# Nanobody mutations at the interface with a Halosimplex DUF7344 protein

The target is a DUF7344 domain-containing protein from Halosimplex.

Target sequence: MTVDDEDELDTAFELLADRRRRAVVEFLRAAPRGALELPALVDAVATECEADPDALASSLHHRHLPKLDDAGVVEFDREEGVVSYDSHPLVERCLDVAQSYRSDQWMHRSSKSD

Starting nanobody, numbered sequentially along the chain: DVQLQESGGGLVQAGGSLRLSCAASGSSIEDGFWGWWRQAPGKEREFVARIIGKSLIKLADSVKGRFTISIDSAENTLALQMNRLKPEDTAVYYCFAAVYSRYWGQGTQVTVSS

Predicted starting complex, target first:
């Protein structure tokens, strides 16, 4: 693994260290065409994160979506108000692990040996 | 285009139960995220429950342990089972979907008497 590979890992983990950014990618992946209009995305993320929708809309528009867009994980079309998922293998692998962890917690509770 | 039709609302005594149903057309209920919001007189609309796919369920704290959300893939319907109802649950209940855009049902009135 090279230094550039370690930087990509650091970027992916930093992108995914926030519940709101994880939820954005998860909901876009669940959408049939990989895209949501911004109001629909805000509502989904707000319910997931138990956040005020107006405050969340501001932070998504000005901080989280630009960060995901700059990293090539989503495309944020500001004129049409549409966010679409742009496949990202490393981010997908990280999210698959996180989703598997949540499924195990949901179905089995954390009762196994720790 | 997704269309949503709620049913099952009505008047019930405190402590009673109701089951709301939402028939969906224009998209598979297994795709995207689906849920229930409610709006009481003089209040803002608030989140009640949502489901992603057939298994990723979230409920508002105020209804945990009393309400259950589910889908019937064969009938393409979303359900909300409401038990141990309280006067505070009195509201218009709306079915919601985020598939590409927001889609809202017309709402069904639930009234819980003391």
């Amino acid at each position: 693994m090279t230094v550039d590979d370690e930087d990509e890992l650091d970027t992916a983990f930093e992108l995914l260290a926030d519940r709101r950014r994880r939820a954005v990618v998860e909901f876009l992946r669940a959408a049939p065409r990989g895209a949501l209009e911004l109001p629909a995305l805000v509502d989904a993320v707000a319910t997931e994160c138990e956040a005020d929708p107006d405050a969340l809309a501001s932070s998504l528009h000005h901080r989280h979506l630009p960060k995901l867009d700059d990293a090539g994980v989503v495309e944020f079309d500001r004129e049409e108000g549409v966010v679409s998922y742009d496949s990202h293998p490393l981010v997908e692998r990280c999210l698959d692990v996180a989703q598997s962890y949540r499924s195990d917690q949901w179905m089995h509770r954390s009762s196994k040996s720790d | 285009d997704v269309q949503l039709q709620e049913s099952g609302g009505g008047l019930v005594q405190a402590g009673g139960s109701l089951r709301l149903s939402c028939a969906a057309s224009g998209s598979s209920i297994e795709d995207g995220f689906w849920g229930w919001w409610r709006q009481a007189p003089g209040k803002e609309r608030e989140f009640v429950a949502r489901i992603i796919g057939k298994s990723l369920i979230k409920l508002a704290d105020s209804v945990k342990g009393r309400f259950t959300i589910s889908i019937d893939s064969a009938e393409n319907t979303l359900a909300l089972q409401m038990n141990r109802l309280k006067p505070e649950d009195t509201a218009v209940y709306y079915c919601f979907a985020a598939v590409y855009s927001r889609y809202w049902g017309q709402g069904t009135q639930v009234t819980v008497s003391s």

Every structure and effect described here is computed, and none rests on a measurement.

## CDR3 along the target's strand and adjoining helix

Introduced into the binder, Tyr100→Val gives a predicted affinity below that of the parent, the best design so far. Tyr100 lies against target Ala35, Glu37 and Val82, and its backbone hydrogen-bonds to that of Glu37. Valine only grazes Glu37. Farther away, binder Phe33 loses target Phe27, and binder Lys58 loses its hydrogen bond to the backbone of target Glu48. The broad aromatic ring probably seats CDR3 on the strand in a way that a short side chain cannot, and tyrosine stays.

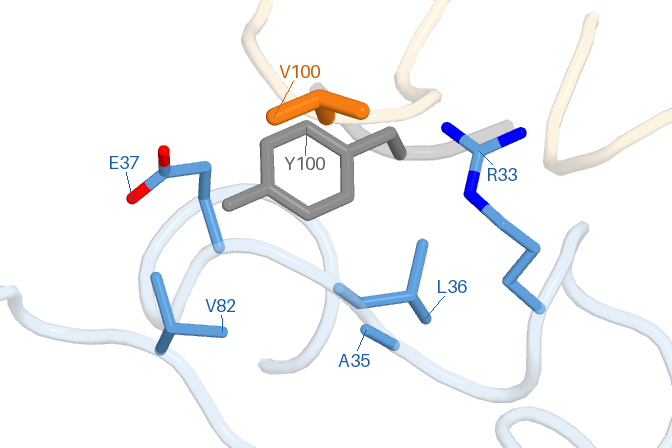
Tyr100→Val, with the old side chain in gray, the new one in orange, and target residues including Ala35, Glu37 and Val82 in blue. Only one of the repeated predictions is pictured each time, with dashes for its possible hydrogen bonds; some don't hold up in repeat predictions, and the text doesn't count them.

Once Ser101→Asp is made, the binder is expected to grip the target more loosely than the parent does. Ser101 hydrogen-bonds to target Glu37, whereas aspartate puts a negative charge beside that carboxylate. Repulsion and the lost bond likely outweigh a new hydrogen bond from binder Lys58 to the backbone of target Thr47. The mutation is dropped.

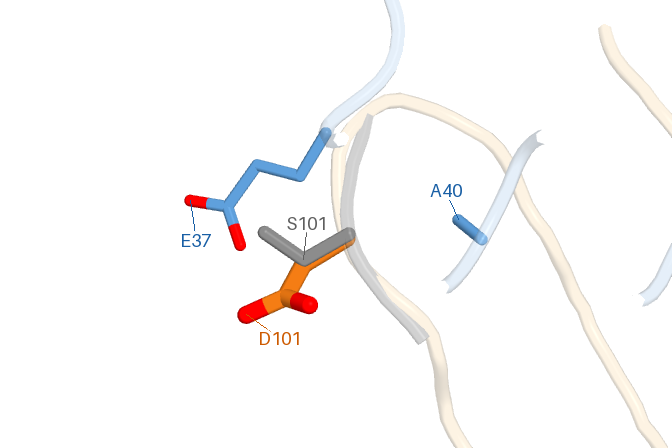
Ser101→Asp, with target Glu37 and Ala40.

Predicted binding strength for the Arg102→Ser variant is higher than for the parent. Arg102 rests on target Pro39, Ala40 and Asp43 and forms a salt bridge with Asp43. Serine keeps only the Ala40 contact, but binder Phe96 now meets Asp43, and binder Lys58 bonds to the backbone of target Thr47. A small residue may let the binder settle better against this helix, even at the cost of a salt bridge. Ser102 is carried forward.

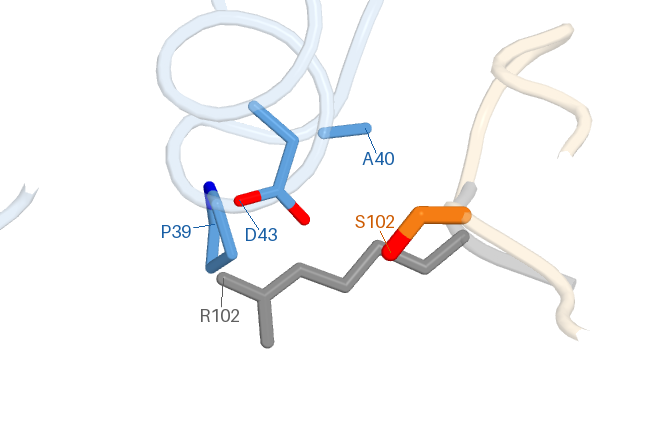
Arg102→Ser, with target Pro39, Ala40 and Asp43.

## CDR2 and CDR3 against the helices and the Pro32 loop

In this model, Ile52→Leu together with Val99→Thr appears to leave the binder no better or worse at binding the target. In CDR2, Ile52 touches target Phe27 alone, while leucine, which branches farther from the backbone, also reaches Glu26 and Ala30. In CDR3, threonine lies against target Pro32 as valine does. This step alone cannot distinguish two neutral mutations from two that cancel, and the parent is unchanged.

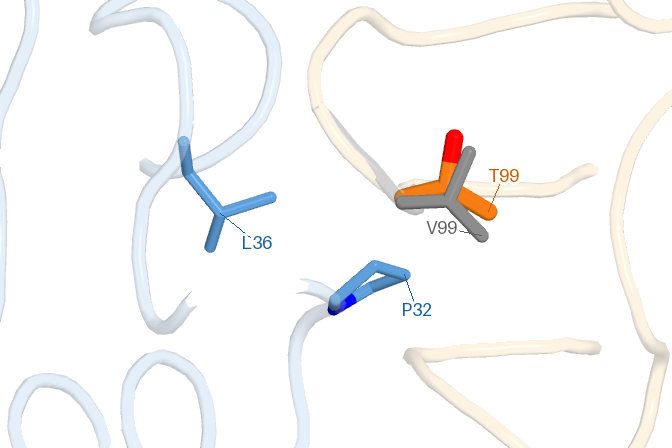
Val99→Thr, with target Pro32 and Leu36.

With the parent as the baseline, Val99→Thr alone lowers computed affinity for the target. The contact with target Pro32 persists, but binder Phe47 and Lys58 both lose their hold on target Thr47. Threonine replaces a methyl group with a hydroxyl, which plausibly suits the nonpolar proline ring less well. Valine stays, and comparison with the previous step suggests that Leu52 offsets the cost of Thr99.

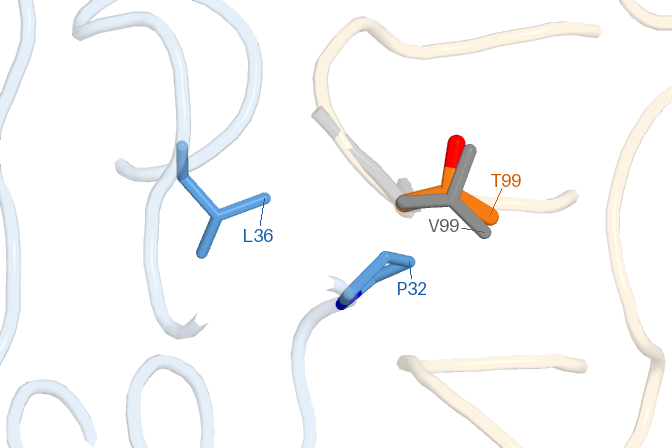
Val99→Thr as a single mutation, with target Pro32 and Leu36.

Placed in CDR3, Ala98→Val gives a modelled affinity that is essentially conserved. Alanine only brushes target Leu36 and Ala40, whereas valine sits against Ala40 and Ala44, and binder Tyr100 gains Leu36. In exchange, binder Phe33 loses target Ala44, binder Phe96 loses target Asp43, and binder Lys58 loses its bond to target Thr47. The added bulk seems to redistribute contacts without net benefit, and it is not kept.

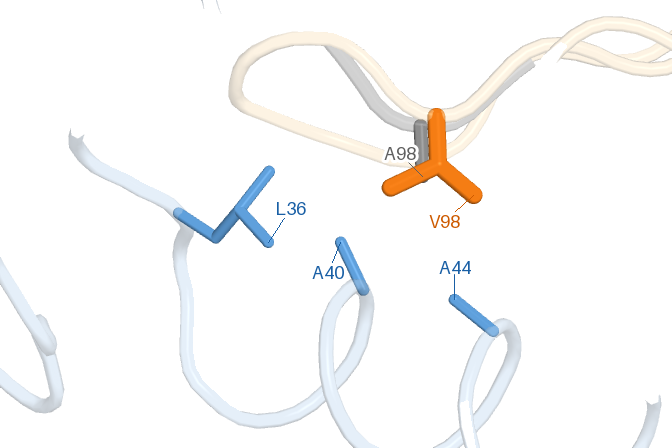
Ala98→Val, with target Leu36, Ala40 and Ala44.

Once Phe96→Ile is made, the binder is predicted to grip the target about as tightly as the parent does. The phenyl ring at the base of CDR3 rests on target Asp43, which isoleucine scarcely reaches. Binder Ala98 meanwhile closes on target Ala40, perhaps making up the difference. The ring appears dispensable, although the parent retains it.

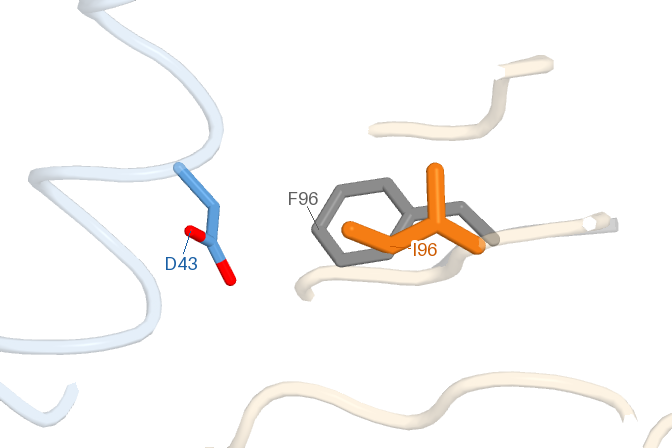
Phe96→Ile, with target Asp43.

Computed binding strength for the Ile52→Pro variant is lower than for the parent. Proline gives up the contact with target Phe27 and finds no lasting replacement. Binder Phe33 gains target Ala30, and binder Arg50 gains a hydrogen bond to target Thr47 but also approaches the like charge of the target's own Arg102. Lost packing, repulsion and proline's constraint on the CDR2 backbone could each contribute. The mutation is discarded.

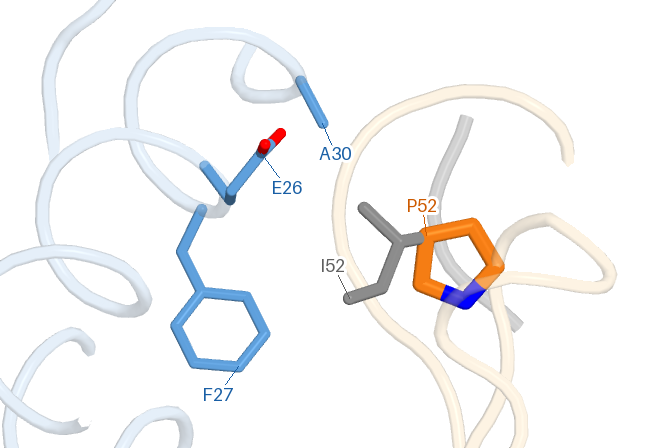
Ile52→Pro, with target Glu26, Phe27 and Ala30.

In this model, Phe96→Tyr combined with Ser101→Ala appears to leave the binder worse at binding the target. Tyrosine preserves the ring's contact with target Asp43 and adds a hydrogen bond to it. Alanine touches target Glu37 but lacks the hydroxyl through which serine bonds there. That loss is a plausible cause, but neither mutation is tested alone, so the cost cannot be assigned. Neither is carried forward.

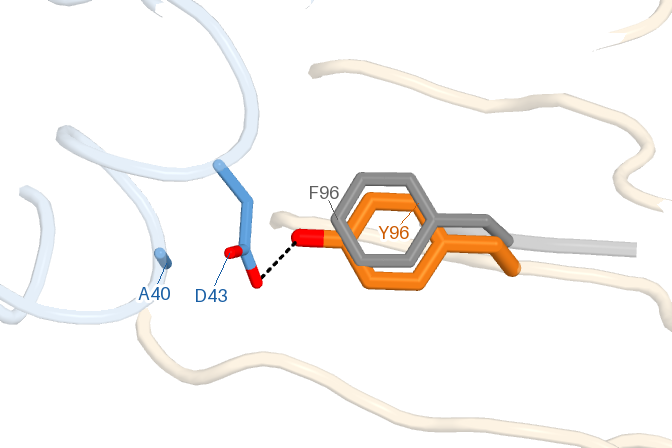
Phe96→Tyr, with target Ala40 and Asp43.

## CDR1 and the contacts around target Thr47

Relative to the parent, Gly32→Val sharply lowers predicted affinity for the target. Gly32 in CDR1 makes a main-chain hydrogen bond with the backbone of target Ala30. With valine, the binder cannot be placed reliably on the target, so there are no new contacts to interpret. Glycine probably permits a close approach or a backbone conformation that a β-branched residue obstructs, and it stays.

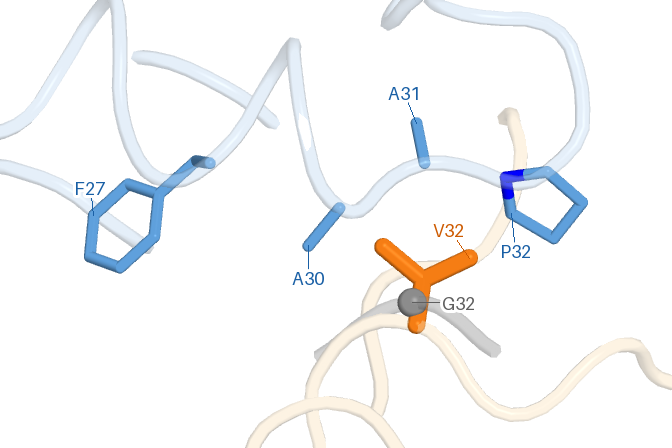
Gly32→Val, with target Phe27, Ala30, Ala31 and Pro32.

Introduced into CDR2, Lys58→Tyr leaves computed affinity about the same. Lysine donates a hydrogen bond to the backbone of target Thr47, while tyrosine makes only glancing contact with that residue. The bond seems to contribute little, as is common for flexible side chains that water can solvate equally well. The parent keeps lysine.

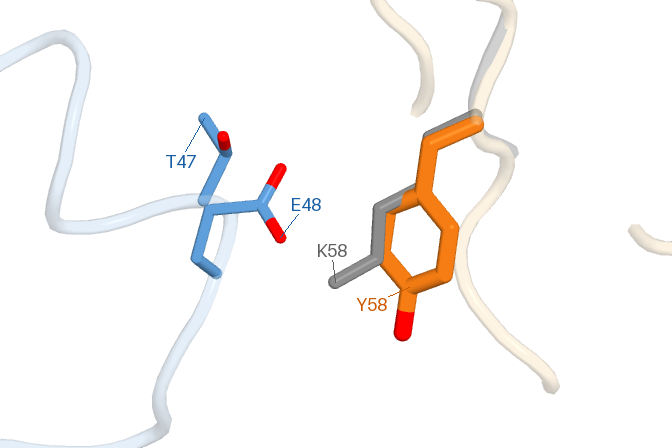
Lys58→Tyr, with target Thr47 and Glu48.

Once Phe33→Leu is made, the binder is expected to grip the target more tightly than the parent does. Phe33 in CDR1 spans target Phe27, Ala44 and Thr47, and leucine retains Phe27 and Ala44. The binder's framework Trp37 gains target Ala46, while binder Val99 loses target Pro32. A smaller hydrophobic side chain may fit better between the two helices, though the contacts alone do not establish this. Leu33 joins Ser102 in the parent.

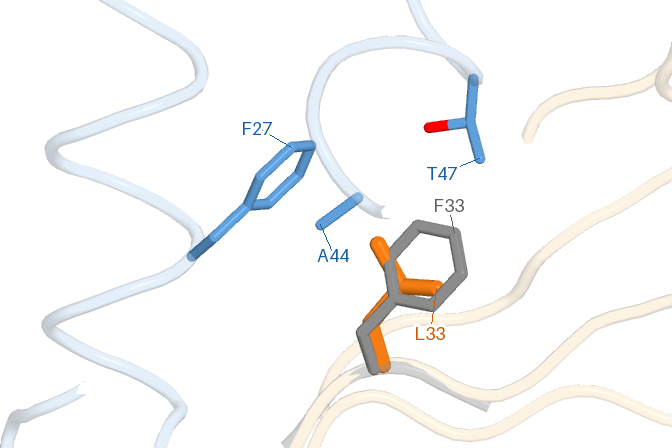
Phe33→Leu, with target Phe27, Ala44 and Thr47.

## CDR3 facing target Ala40 and Asp43

Modelled binding strength for the Ser102→Leu variant is far lower than for the parent. In the current parent, Ser102 touches target Ala40 and also hydrogen-bonds to Asp43. Leucine removes the hydroxyl and adds nonpolar bulk, which may be hard to accommodate beside a carboxylate. The predicted complex is too uncertain to confirm this, and serine remains.

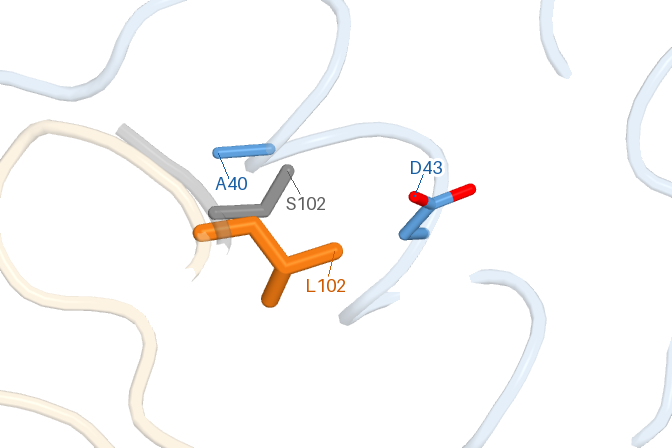
Ser102→Leu, with target Ala40 and Asp43.

In this model, Ser102→Met appears to leave the binder much worse at binding the target. Methionine lies against target Ala40 and Asp43 without serine's hydrogen bond, and binder Val99 regains target Pro32. Taken together, the variants suggest that this site prefers a small polar residue. Arginine is large but can at least pair with Asp43, whereas leucine and methionine offer that charge no partner. Serine is again retained.

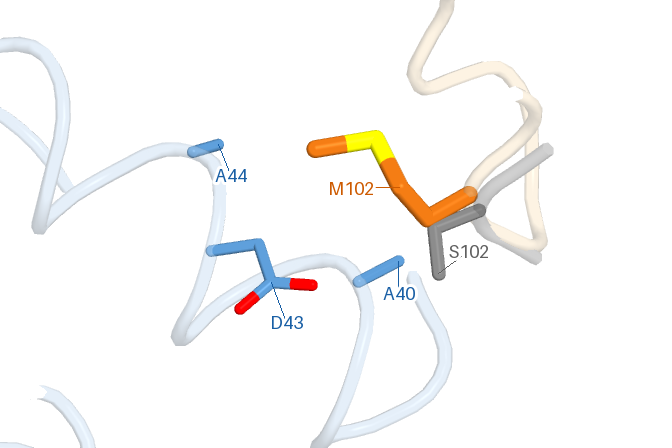
Ser102→Met, with target Ala40, Asp43 and Ala44.

## The CDR1 and CDR2 side of the interface

With the parent as the baseline, Asp31→Glu together with Ile52→Leu raises predicted affinity for the target. Glu31 in CDR1 keeps both the charge of aspartate and its contact with target Pro32. Leu52 again extends the contact from target Phe27 to Glu26 and Ala30, and binder Val99 returns to Pro32. The broader packing and the earlier comparison of the Thr99 variants make Leu52 a plausible contributor, but this step does not separate the two mutations. Both are carried forward.

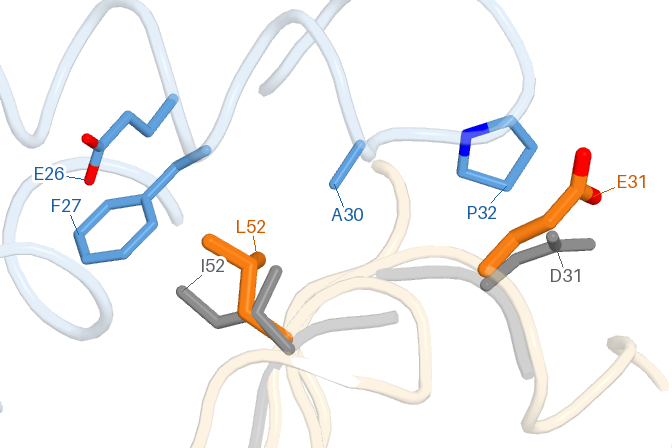
Ile52→Leu and Asp31→Glu, with target Glu26, Phe27, Ala30 and Pro32.

Introduced into the binder, Lys54→Gly gives a predicted affinity that is roughly unchanged. Neither residue at this CDR2 position makes sustained contact with the target. Nearby, binder Leu56 loses its contact with target Gln99 at no evident cost, suggesting that this edge contributes little. The mutation is not adopted.

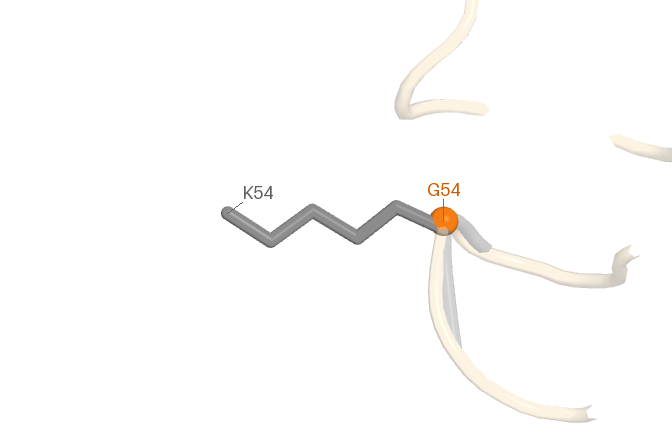
Lys54→Gly, with no target residue near enough to be drawn.

## The interface as a whole

The best design overall combines Asp31→Glu, Phe33→Leu, Ile52→Leu and Arg102→Ser. It is predicted to bind far better than the starting nanobody, and its interface is modelled with confidence.

Final sequence: DVQLQESGGGLVQAGGSLRLSCAASGSSIEEGLWGWWRQAPGKEREFVARILGKSLIKLADSVKGRFTISIDSAENTLALQMNRLKPEDTAVYYCFAAVYSSYWGQGTQVTVSS

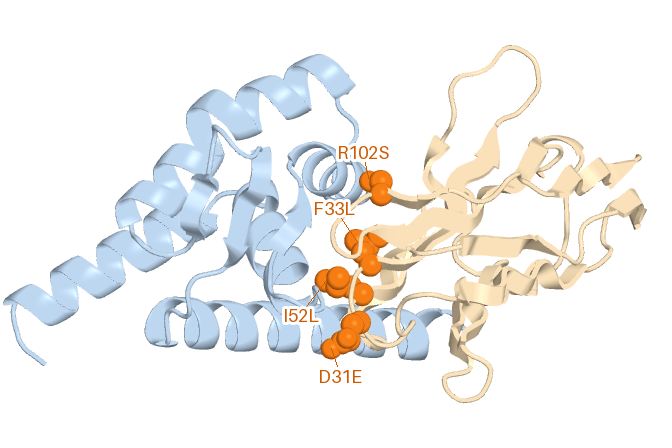
The final complex, with the target in pale blue, the binder in pale orange, and the side chains that differ from the start as orange spheres.

The predictions favor a binder that pairs with the target's backbone at two points: Gly32 with target Ala30, and Tyr100 with target Glu37, where the large aromatic ring also covers Ala35 and Val82. Medium-sized hydrophobic side chains suit the helices and loop, with Leu33 on target Phe27 and Ala44, Leu52 across target Glu26, Phe27 and Ala30, and Val99 on target Pro32, which binder Glu31 also touches. Small hydroxyl side chains at binder positions 101 and 102 suit the carboxylates of target Glu37 and Asp43. The binder's Trp37 and Phe47 cover target Thr47, and its Arg50 forms a salt bridge with target Glu48, although these three binder residues are never varied.

Within the binder, the predictions disfavor added bulk at 32, proline at 52, a polar replacement at 99, a short side chain at 100, negative charge at 101, and large side chains, especially nonpolar ones, at 102. Positions 54, 58, 96 and 98 each tolerate the single mutation tried there and appear to offer more freedom.